Editing a minibinder against glycolate dehydrogenase subunit GlcE

The target was GlcE, the FAD-binding subunit of glycolate dehydrogenase from Rhodobacterales, or possibly one domain of it.

Target sequence: MSILARRNPNFAAWQTETAQTICDSGPFVPRGGATSMLGLAQGTALPAHGEAWDYDPAALTLTVAAGVPVAQVDEMLRQEKQRLAFEPPAFGALLGRTGVPTIGGVIAGNLSGPRRVGVGACRDFCLGVGIIDGRGRIIKNGGRVMKNVTGLDLVKLMAGSHGALGLITDVSLKVQPIPEVSATLVVEGLTDPQAVAALSRALGTPFDVTGAAHLREAQDGTPARTLVRLEGFESSVAYRMSALQAALAGFGDSGVEWDETANRDIWANIKDVARFHSVAGDVWRVAVKPSDAPALVEAVQPLDAIYDWGGGRVWMLTDEGTDPRPHIGAGHATLVRASDETKRALGVFHPEHTIVAKLSDGLRQKFDPDQKFNRGMMR

Starting binder sequence: MDFKTKEQVIDSLKANLIYYGGFSEKNKKLAIEILSELWDAGYRTEDIKDRLSKITFYHYFQN

This is the structural model for those sequences.
């Protein structure tokens, strides 16, 4: 029994009633995917419980019901000068959706922002997860499956599952203190290949880079900006920033943005892909080897592109129906924003290797044989 | 955090198989072969981490 079920009778009752509903009915779309769900799925909305948590600031841990809004989690943490280190993106504005992002949706999508290059992805901060599977089984780290094999990592399986294996009911997260200072090195005017080379150099330094991104020249004439974030204690960041500027001197002169508000806005806009908000076109999220990213962007000729994770994550804005996948050798592309017609024609998720498709089918047969959850979405 | 070589990926899988235990030698070998094929097909860090979990659970359930 999870700590939330032990400490909250309403959560425990909800788990039991929801498990019965899953047994008796279906198909369902777990509520946590409403603002971040990428695929096309069949089913009735199934909300997660949103009013239970157990926060231990001294231990840097939070256990929270999956239906709790991300904004509420952020506020709870901020009151203790703590944060979600993995910077979960909020895609509501990008996708034109008005639903409230939940922590369960963040886990289901493994939603991870620019700080991933330094601290890791969403799944790297998950200590535990509770689910109700398609058979109505209530499973937690150390539950029936986990108890039988002790230590099989249900967290790693469920993070990024997009709700296809079960309803996430609660998560345990490692959180981190908010650093004293955040500062951003800026090089203007680099071409995409130059920018990715500069980001690669920065990530190769021992200065603990926590953000590495490139924004191309904007239509309003704003020059291209190559951006590298450092965070920590003020004296440490001051030293590391000076050394980083020297390490990147071969790419041109650099400035440093020290203003707290400006830094927050720069990285929030990258995190949420704000450059493509309310701009017509399909939006693709591309994963490639960073050094391959500029050539891929040149081959695709998108309307615009954003390089994140040092070039390993590329956001592309394309004309409707443009498919970057034929130009990708090693990597994949996910169609994040498009009409339902385009999603059906091109497929939301990159075609899986035959071996991976077999693995995924086998896992779904174990957890959700009747396809109770997000039927058809992972196609 | 990033996997830079196939050897790092295979070592991570081997560590999981040892840590969790209960895998036959046949299933360990199949898991290594699958992950090696995925690396050669261009799967990298985040994709590898995701499929590592799928491979681990799948081969556990084959027992």
């Amino acid at each position: 029994m999870s700590i939330l079920a032990r400490r909250n009778p309403n959560f425990a009752a909800w788990q039991t009633e929801t498990a019965q509903t899953i047994c008796d009915s279906g198909p369902f779309v777990p509520r946590g995917g409403a603002t971040s769900m990428l695929g096309l799925a069949q089913g009735t909305a199934l909300p997660a419980h949103g009013e239970a948590w157990d926060y231990d600031p001294a231990a840097l841990t939070l256990t929270v019901a999956a239906g709790v809004p991300v904004a509420q989690v952020d506020e709870m943490l901020r009151q203790e000068k703590q944060r979600l280190a993995f910077e979960p993106p909020a895609f509501g504005a990008l996708l034109g959706r008005t639903g409230v992002p939940t922590i369960g949706g963040v886990i289901a999508g493994n939603l991870s922002g620019p700080r991933r290059v330094g601290v890791g992805a969403c799944r790297d901060f998950c200590l535990g997860v509770g689910i109700i599977d398609g058979r109505g089984r209530i499973i937690k780290n150390g539950g029936r499956v986990m108890k039988n094999v002790t230590g099989l990592d249900l967290v790693k399986l469920m993070a990024g599952s997009h709700g296809a294996l079960g309803l996430i009911t609660d998560v345990s997260l490692k959180v981190q203190p908010i650093p004293e200072v955040s500062a951003t090195l800026v090089v203007e005017g680099l071409t995409d290949p130059q920018a990715v080379a500069a980001l690669s150099r920065a990530l190769g330094t021992p200065f603990d880079v926590t953000g590495a991104a490139h924004l191309r020249e904007a239509q309003d004439g704003t020059p291209a900006r190559t951006l590298v974030r450092l965070e920590g204690f003020e004296s440490s960041v001051a030293y590391r920033m000076s050394a980083l500027q020297a390490a990147l001197a071969g790419f041109g002169d650099s400035g440093v943005e020290w203003d707290e508000t400006a830094n927050r806005d720069i990285w929030a806009n990258i995190k949420d892909v704000a450059r493509f908000h309310s701009v017509a076109g399909d939006v693709w999220r591309v994963a490639v080897k960073p050094s391959d990213a500029p050539a891929l962007v040149e081959a695709v000729q998108p309307l615009d592109a954003i390089y994140d994770w040092g070039g390993g994550r590329v956001w592309m804005l394309t004309d409707e129906g443009t498919d970057p996948r034929p130009h990708i050798g090693a990597g994949h592309a996910t169609l994040v924003r498009a009409s339902d017609e385009t999603k059906r024609a091109l497929g939301v998720f990159h075609p899986e290797h035959t071996i991976v498709a077999k693995l995924s089918d086998g896992l779904r047969q174990k957890f959700d044989p009747d396809q109770k959850f997000n039927r058809g979405m992972m196609r | 955090m990033d996997f830079k070589t196939k050897e790092q990926v295979i070592d991570s899988l081997k560590a999981n198989l040892i840590y969790y235990g209960g895998f036959s030698e046949k299933n360990k070998k199949l898991a290594i072969e699958i992950l090696s094929e995925l690396w050669d097909a261009g799967y990298r860090t985040e994709d590898i981490k995701d499929r590592l979990s799928k491979i681990t659970f799948y081969h556990y359930f084959q027992n």

Every structure and every effect on binding described here came from computation, not from experiment.

The first variant carried Ser53→Glu in the binder's third helix. The template, meaning the best design so far, was the starting binder, which had no reliable placement on the target, so its contacts were unknown. In summary, the edit was predicted to be neutral. The glutamate added length and negative charge without settling the placement, and it was not kept.

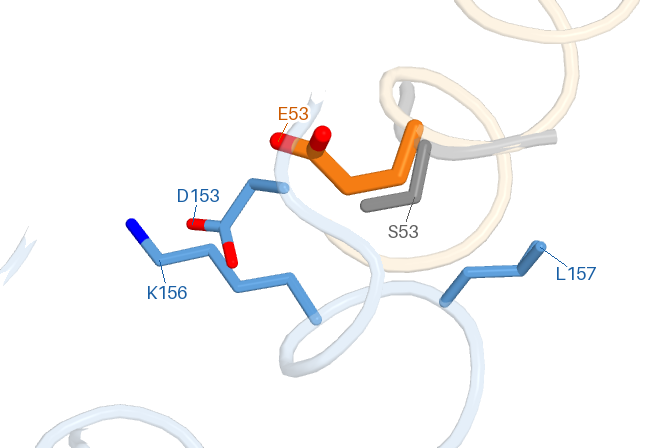
Binder edit Ser53→Glu, with the old side chain in gray, the new one in orange, and target residues Asp153, Lys156 and Leu157 in blue. Throughout, dashed lines are the polar contacts of just the one model drawn; only those that persist from model to model count as bonds in the text.

Phe57→Met exchanged an aromatic ring in the same helix for a flexible, nonpolar chain. When evaluated, this variant was predicted to bind about as strongly as the template, which stayed in place. Met57 lay against the target's Asp153, Leu157 and Leu363. The leucines plausibly suited either hydrophobic side chain.

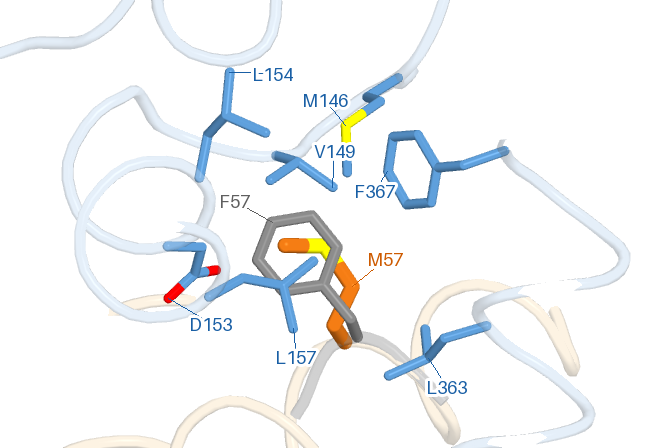
Phe57→Met among target residues including Asp153, Leu157 and Leu363.

Asp47→His and Phe57→Asn came together, changing two third-helix residues whose original partners were undefined. Against the template, the computed result was worse, and the pair was dropped. The variant could not be placed with confidence, and this comparison alone could not separate the edits.

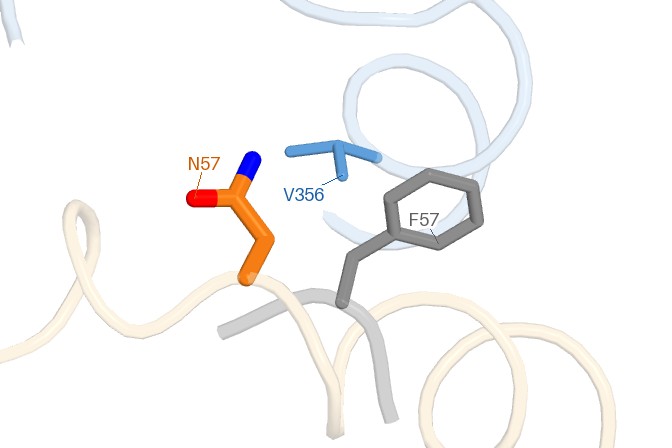
Phe57→Asn with target Val356, the old binder overlaid on the new pose.

Phe57→Arg put a long, positively charged side chain in place of the ring. It is best thought of as a downgrade to predicted binding. No dependable contacts emerged, but the contrast with methionine suggested that this position preferred nonpolar chemistry.

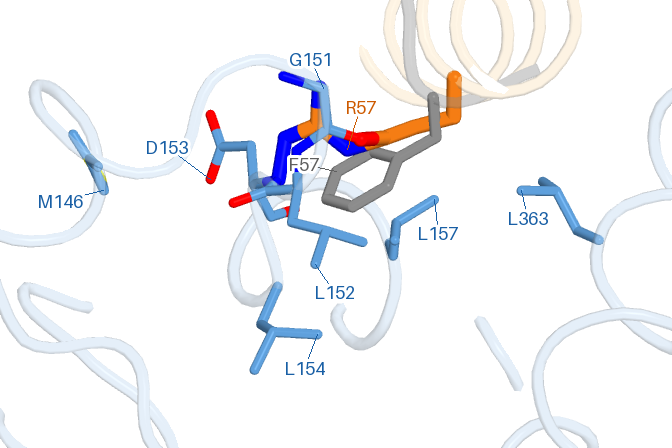
Phe57→Arg among target residues including Asp153, Leu154, Leu157 and Leu363.

Glu46→Arg and Tyr58→Trp reversed one charge and enlarged one ring, again at third-helix positions without known contacts. The prediction amounted to a setback. The binding arrangement remained uncertain, and either edit could have been responsible.

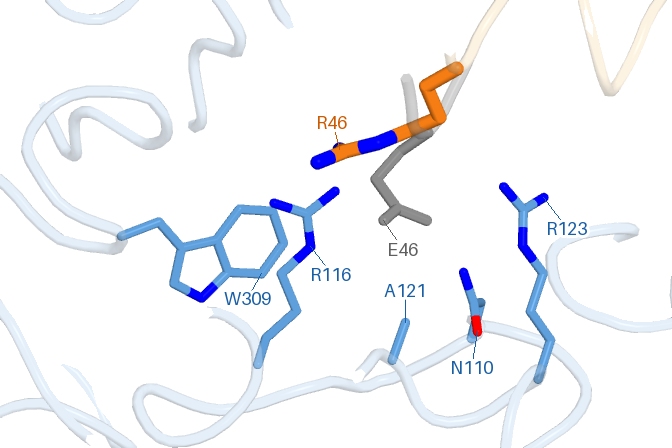
Glu46→Arg with target residues including Asn110, Arg116 and Arg123.

Tyr60→Gln replaced an aromatic residue near the binder's C-terminus with a smaller, polar one. On evaluation, the variant was expected to bind about as well as the template. It too lacked a trustworthy pose to interpret, and tyrosine was retained.

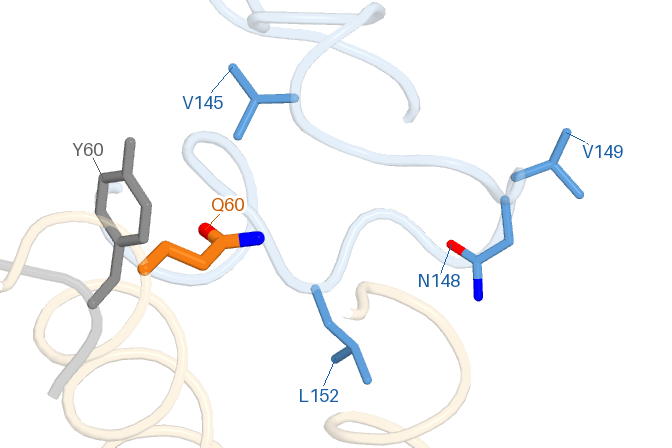
Tyr60→Gln with target Val145, Asn148, Val149 and Leu152.

Glu46→Trp traded the binder's acidic side chain for a bulky ring. Relative to the template, modelled binding came out worse. There were no reliable contacts to explain this, although both variants lacking Glu46 had fared poorly, hinting that its carboxylate was useful.

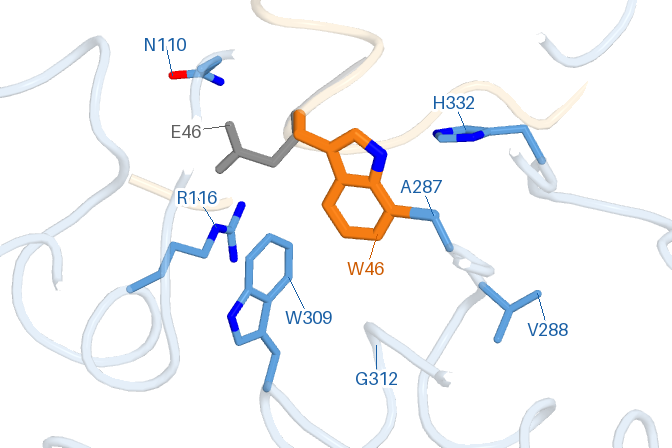
Glu46→Trp with target residues including Asn110, Arg116 and Trp309.

Tyr58→Asn, still on the starting template, shortened an aromatic side chain to a small amide. This could be regarded as a neutral edit for predicted binding, and it was not adopted. With neither binder firmly placed, the tie said little about the ring's value in a formed interface.

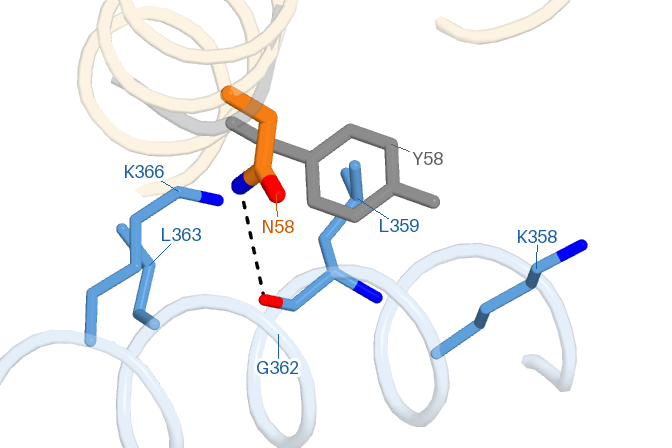
Tyr58→Asn with target residues including Lys358, Leu359 and Gly362.

Asp47→His was then made alone, removing a negative charge whose surroundings were still undefined. In sum, it was a predicted improvement, and the variant became the template. The binder now had a defined pose, with His47 resting against His332 in a target strand. Ring packing, loss of the charge or both may have helped. The result also pointed to Phe57→Asn as the likely liability in the earlier pair.

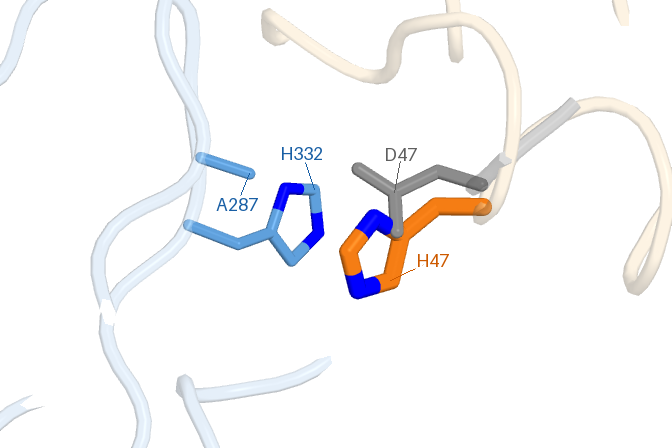
Asp47→His with target Ala287 and His332.

Lys54→Met altered a third-helix lysine that had hydrogen-bonded to target Ser360 and touched Leu363. Once evaluated, this binder was predicted to bind far more strongly than the template, and replaced it. Met54 nestled against Leu359, Ser360 and Leu363 on a target helix. Methionine probably suited those leucines because it offered similar reach without the cost of burying a charge. The binder's second helix also gained contacts: Glu37 packed against and hydrogen-bonded to target His353, and Leu38 met target Ile355.

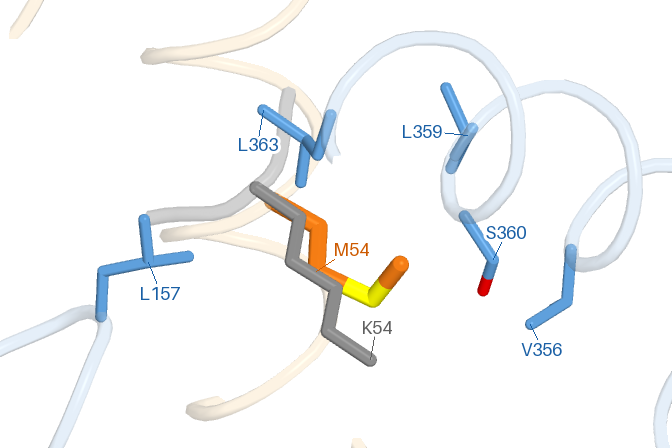
Lys54→Met among target residues including Leu359, Ser360 and Leu363.

The next variant combined His47→Glu with Tyr58→Phe. His47 had touched target His332, while Tyr58 had lain along target Lys358, Leu359 and Gly362. Set against the template, the prediction was far worse. Glu47 still reached His332, and Phe58 kept Leu359 and Gly362 but lost Lys358. Elsewhere, hydrogen bonds from binder Glu37 to target His353 and from binder Glu46 to target Asn110 disappeared, as did binder Arg51's contact with target Val356. New packing of binder Glu46 and Ser53 against target Trp309 and Leu157, respectively, evidently did not compensate. The return of an acid to position 47 was a plausible cause, though the pairing left that open.

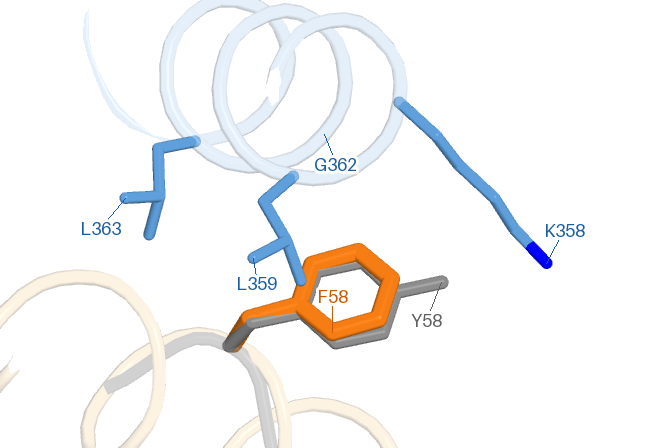
Tyr58→Phe in the paired variant, with target Lys358, Leu359, Gly362 and Leu363.

Ile34→Asp placed an acid in the second helix, where isoleucine had leaned on target Ile355. It is best read as a large upgrade to predicted binding, and it was carried forward. Asp34 preserved the Ile355 contact and formed a salt bridge with target Lys358, a charge pairing that likely drove the gain. Binder Glu37 also picked up target Ile355, and binder Glu46 reached target Trp309.

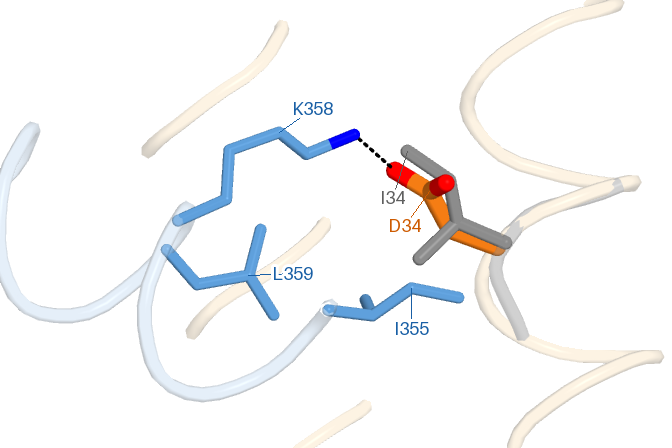
Ile34→Asp with target Ile355, Lys358 and Leu359.

Tyr58→Phe by itself removed only the hydroxyl from the ring lying along target Lys358, Leu359 and Gly362. The computed verdict was a neutral change, so tyrosine stayed. Phenylalanine kept the same partners, suggesting that the hydroxyl mattered little. That implicated His47→Glu in the earlier large loss, although the template had since changed.

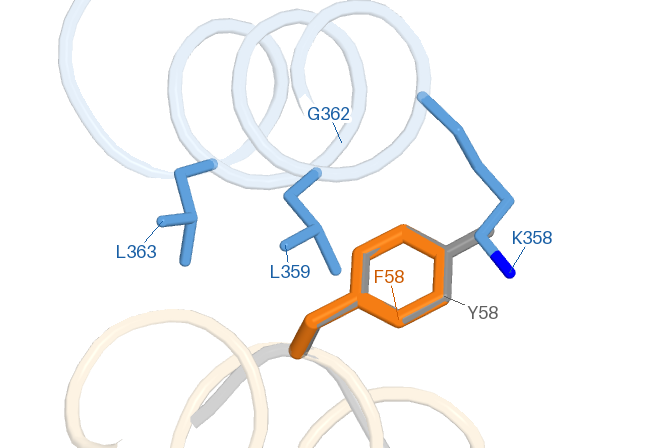
Tyr58→Phe alone, with target Lys358, Leu359, Gly362 and Leu363.

Tyr43→Glu and Phe61→Trp were made together. Tyr43, in a binder loop, had packed against target His332, His353 and Val356 and hydrogen-bonded to Glu352 and the His353 backbone. Phe61, in the third helix, had contacted target Leu363, Lys366 and Phe367. When assessed, the variant was predicted to bind far more weakly than the template, and it no longer had a dependable pose. Glutamate may have failed to replace the tyrosine's packing, or tryptophan may have crowded its site, but neither edit was tested alone.

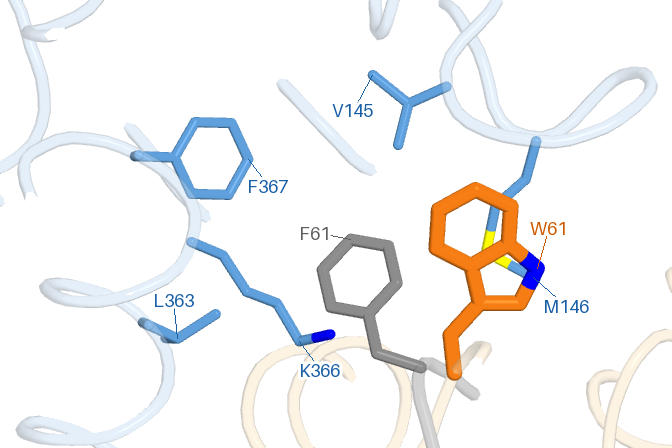
Phe61→Trp among target residues including Leu363, Lys366 and Phe367.

Phe23→Tyr was paired with Asp50→His. Phe23, in a binder loop, had made no consistent target contact, whereas Asp50, in the third helix, had formed a salt bridge with target Arg123. Compared with the template, computed binding was better, and both edits were kept. Tyr23 only grazed target Leu152, and His50 hydrogen-bonded to the backbone of target Leu157. Arg123 lost its salt bridges to binder positions 46 and 50 but gained a hydrogen bond with binder Ser53. The rearranged polar contacts may have fitted better, though the gain could not be assigned to either edit.

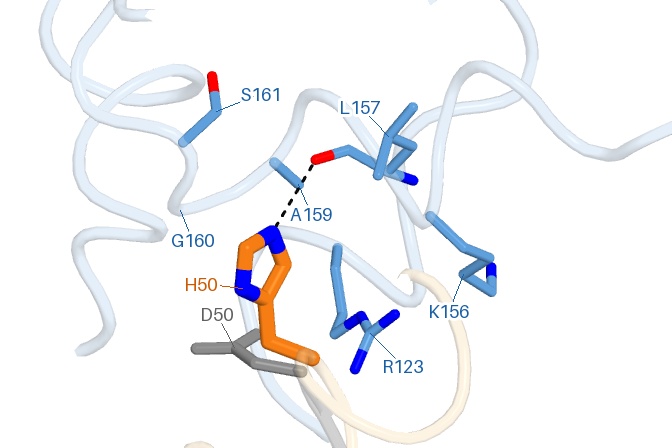
Asp50→His with target residues including Arg123, Lys156 and Leu157.

The best design overall carried Phe23→Tyr, Ile34→Asp, Asp47→His, Asp50→His and Lys54→Met. It had a confidently modelled interface and was predicted to bind far better than the starting binder.

Final binder sequence: MDFKTKEQVIDSLKANLIYYGGYSEKNKKLAIEDLSELWDAGYRTEHIKHRLSMITFYHYFQN

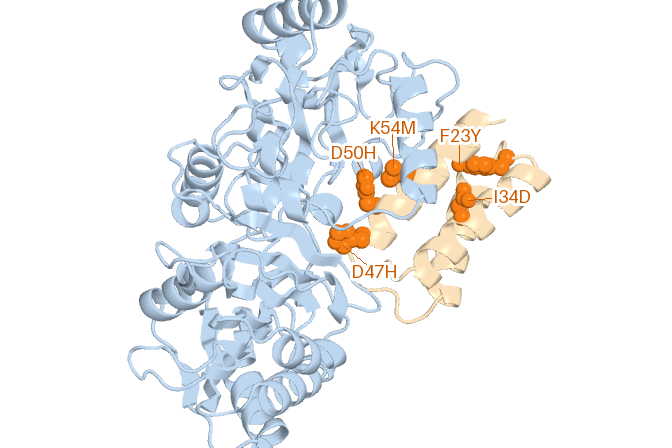
The whole final complex, with the target in pale blue, the binder in pale orange and side chains that differ from the start as orange spheres.

The predictions favored a nonpolar face on the binder's third helix, with Met54, Ile55, Phe57, Tyr58 and Phe61 covering target Leu157, Leu359, Leu363 and Phe367. Methionine was much preferred to lysine at 54, while methionine at 57 and phenylalanine at 58 were tolerated. Around that face, they favored acids opposite the target's basic residues, with Asp34 meeting Lys358 and Glu46 meeting Arg116. The preferred binder also set the rings of Tyr43 and His47 against target His332, and carried His50 and Tyr23, which were supported only as a pair.

The predictions argued against an acid at binder position 47, arginine and probably asparagine at 57, and tryptophan at 46. They also disfavored Glu46→Arg combined with Tyr58→Trp and, strongly, Tyr43→Glu combined with Phe61→Trp. Overall, they favored keeping charge off the target's leucine-rich surface and placing it where an opposite charge lay within reach.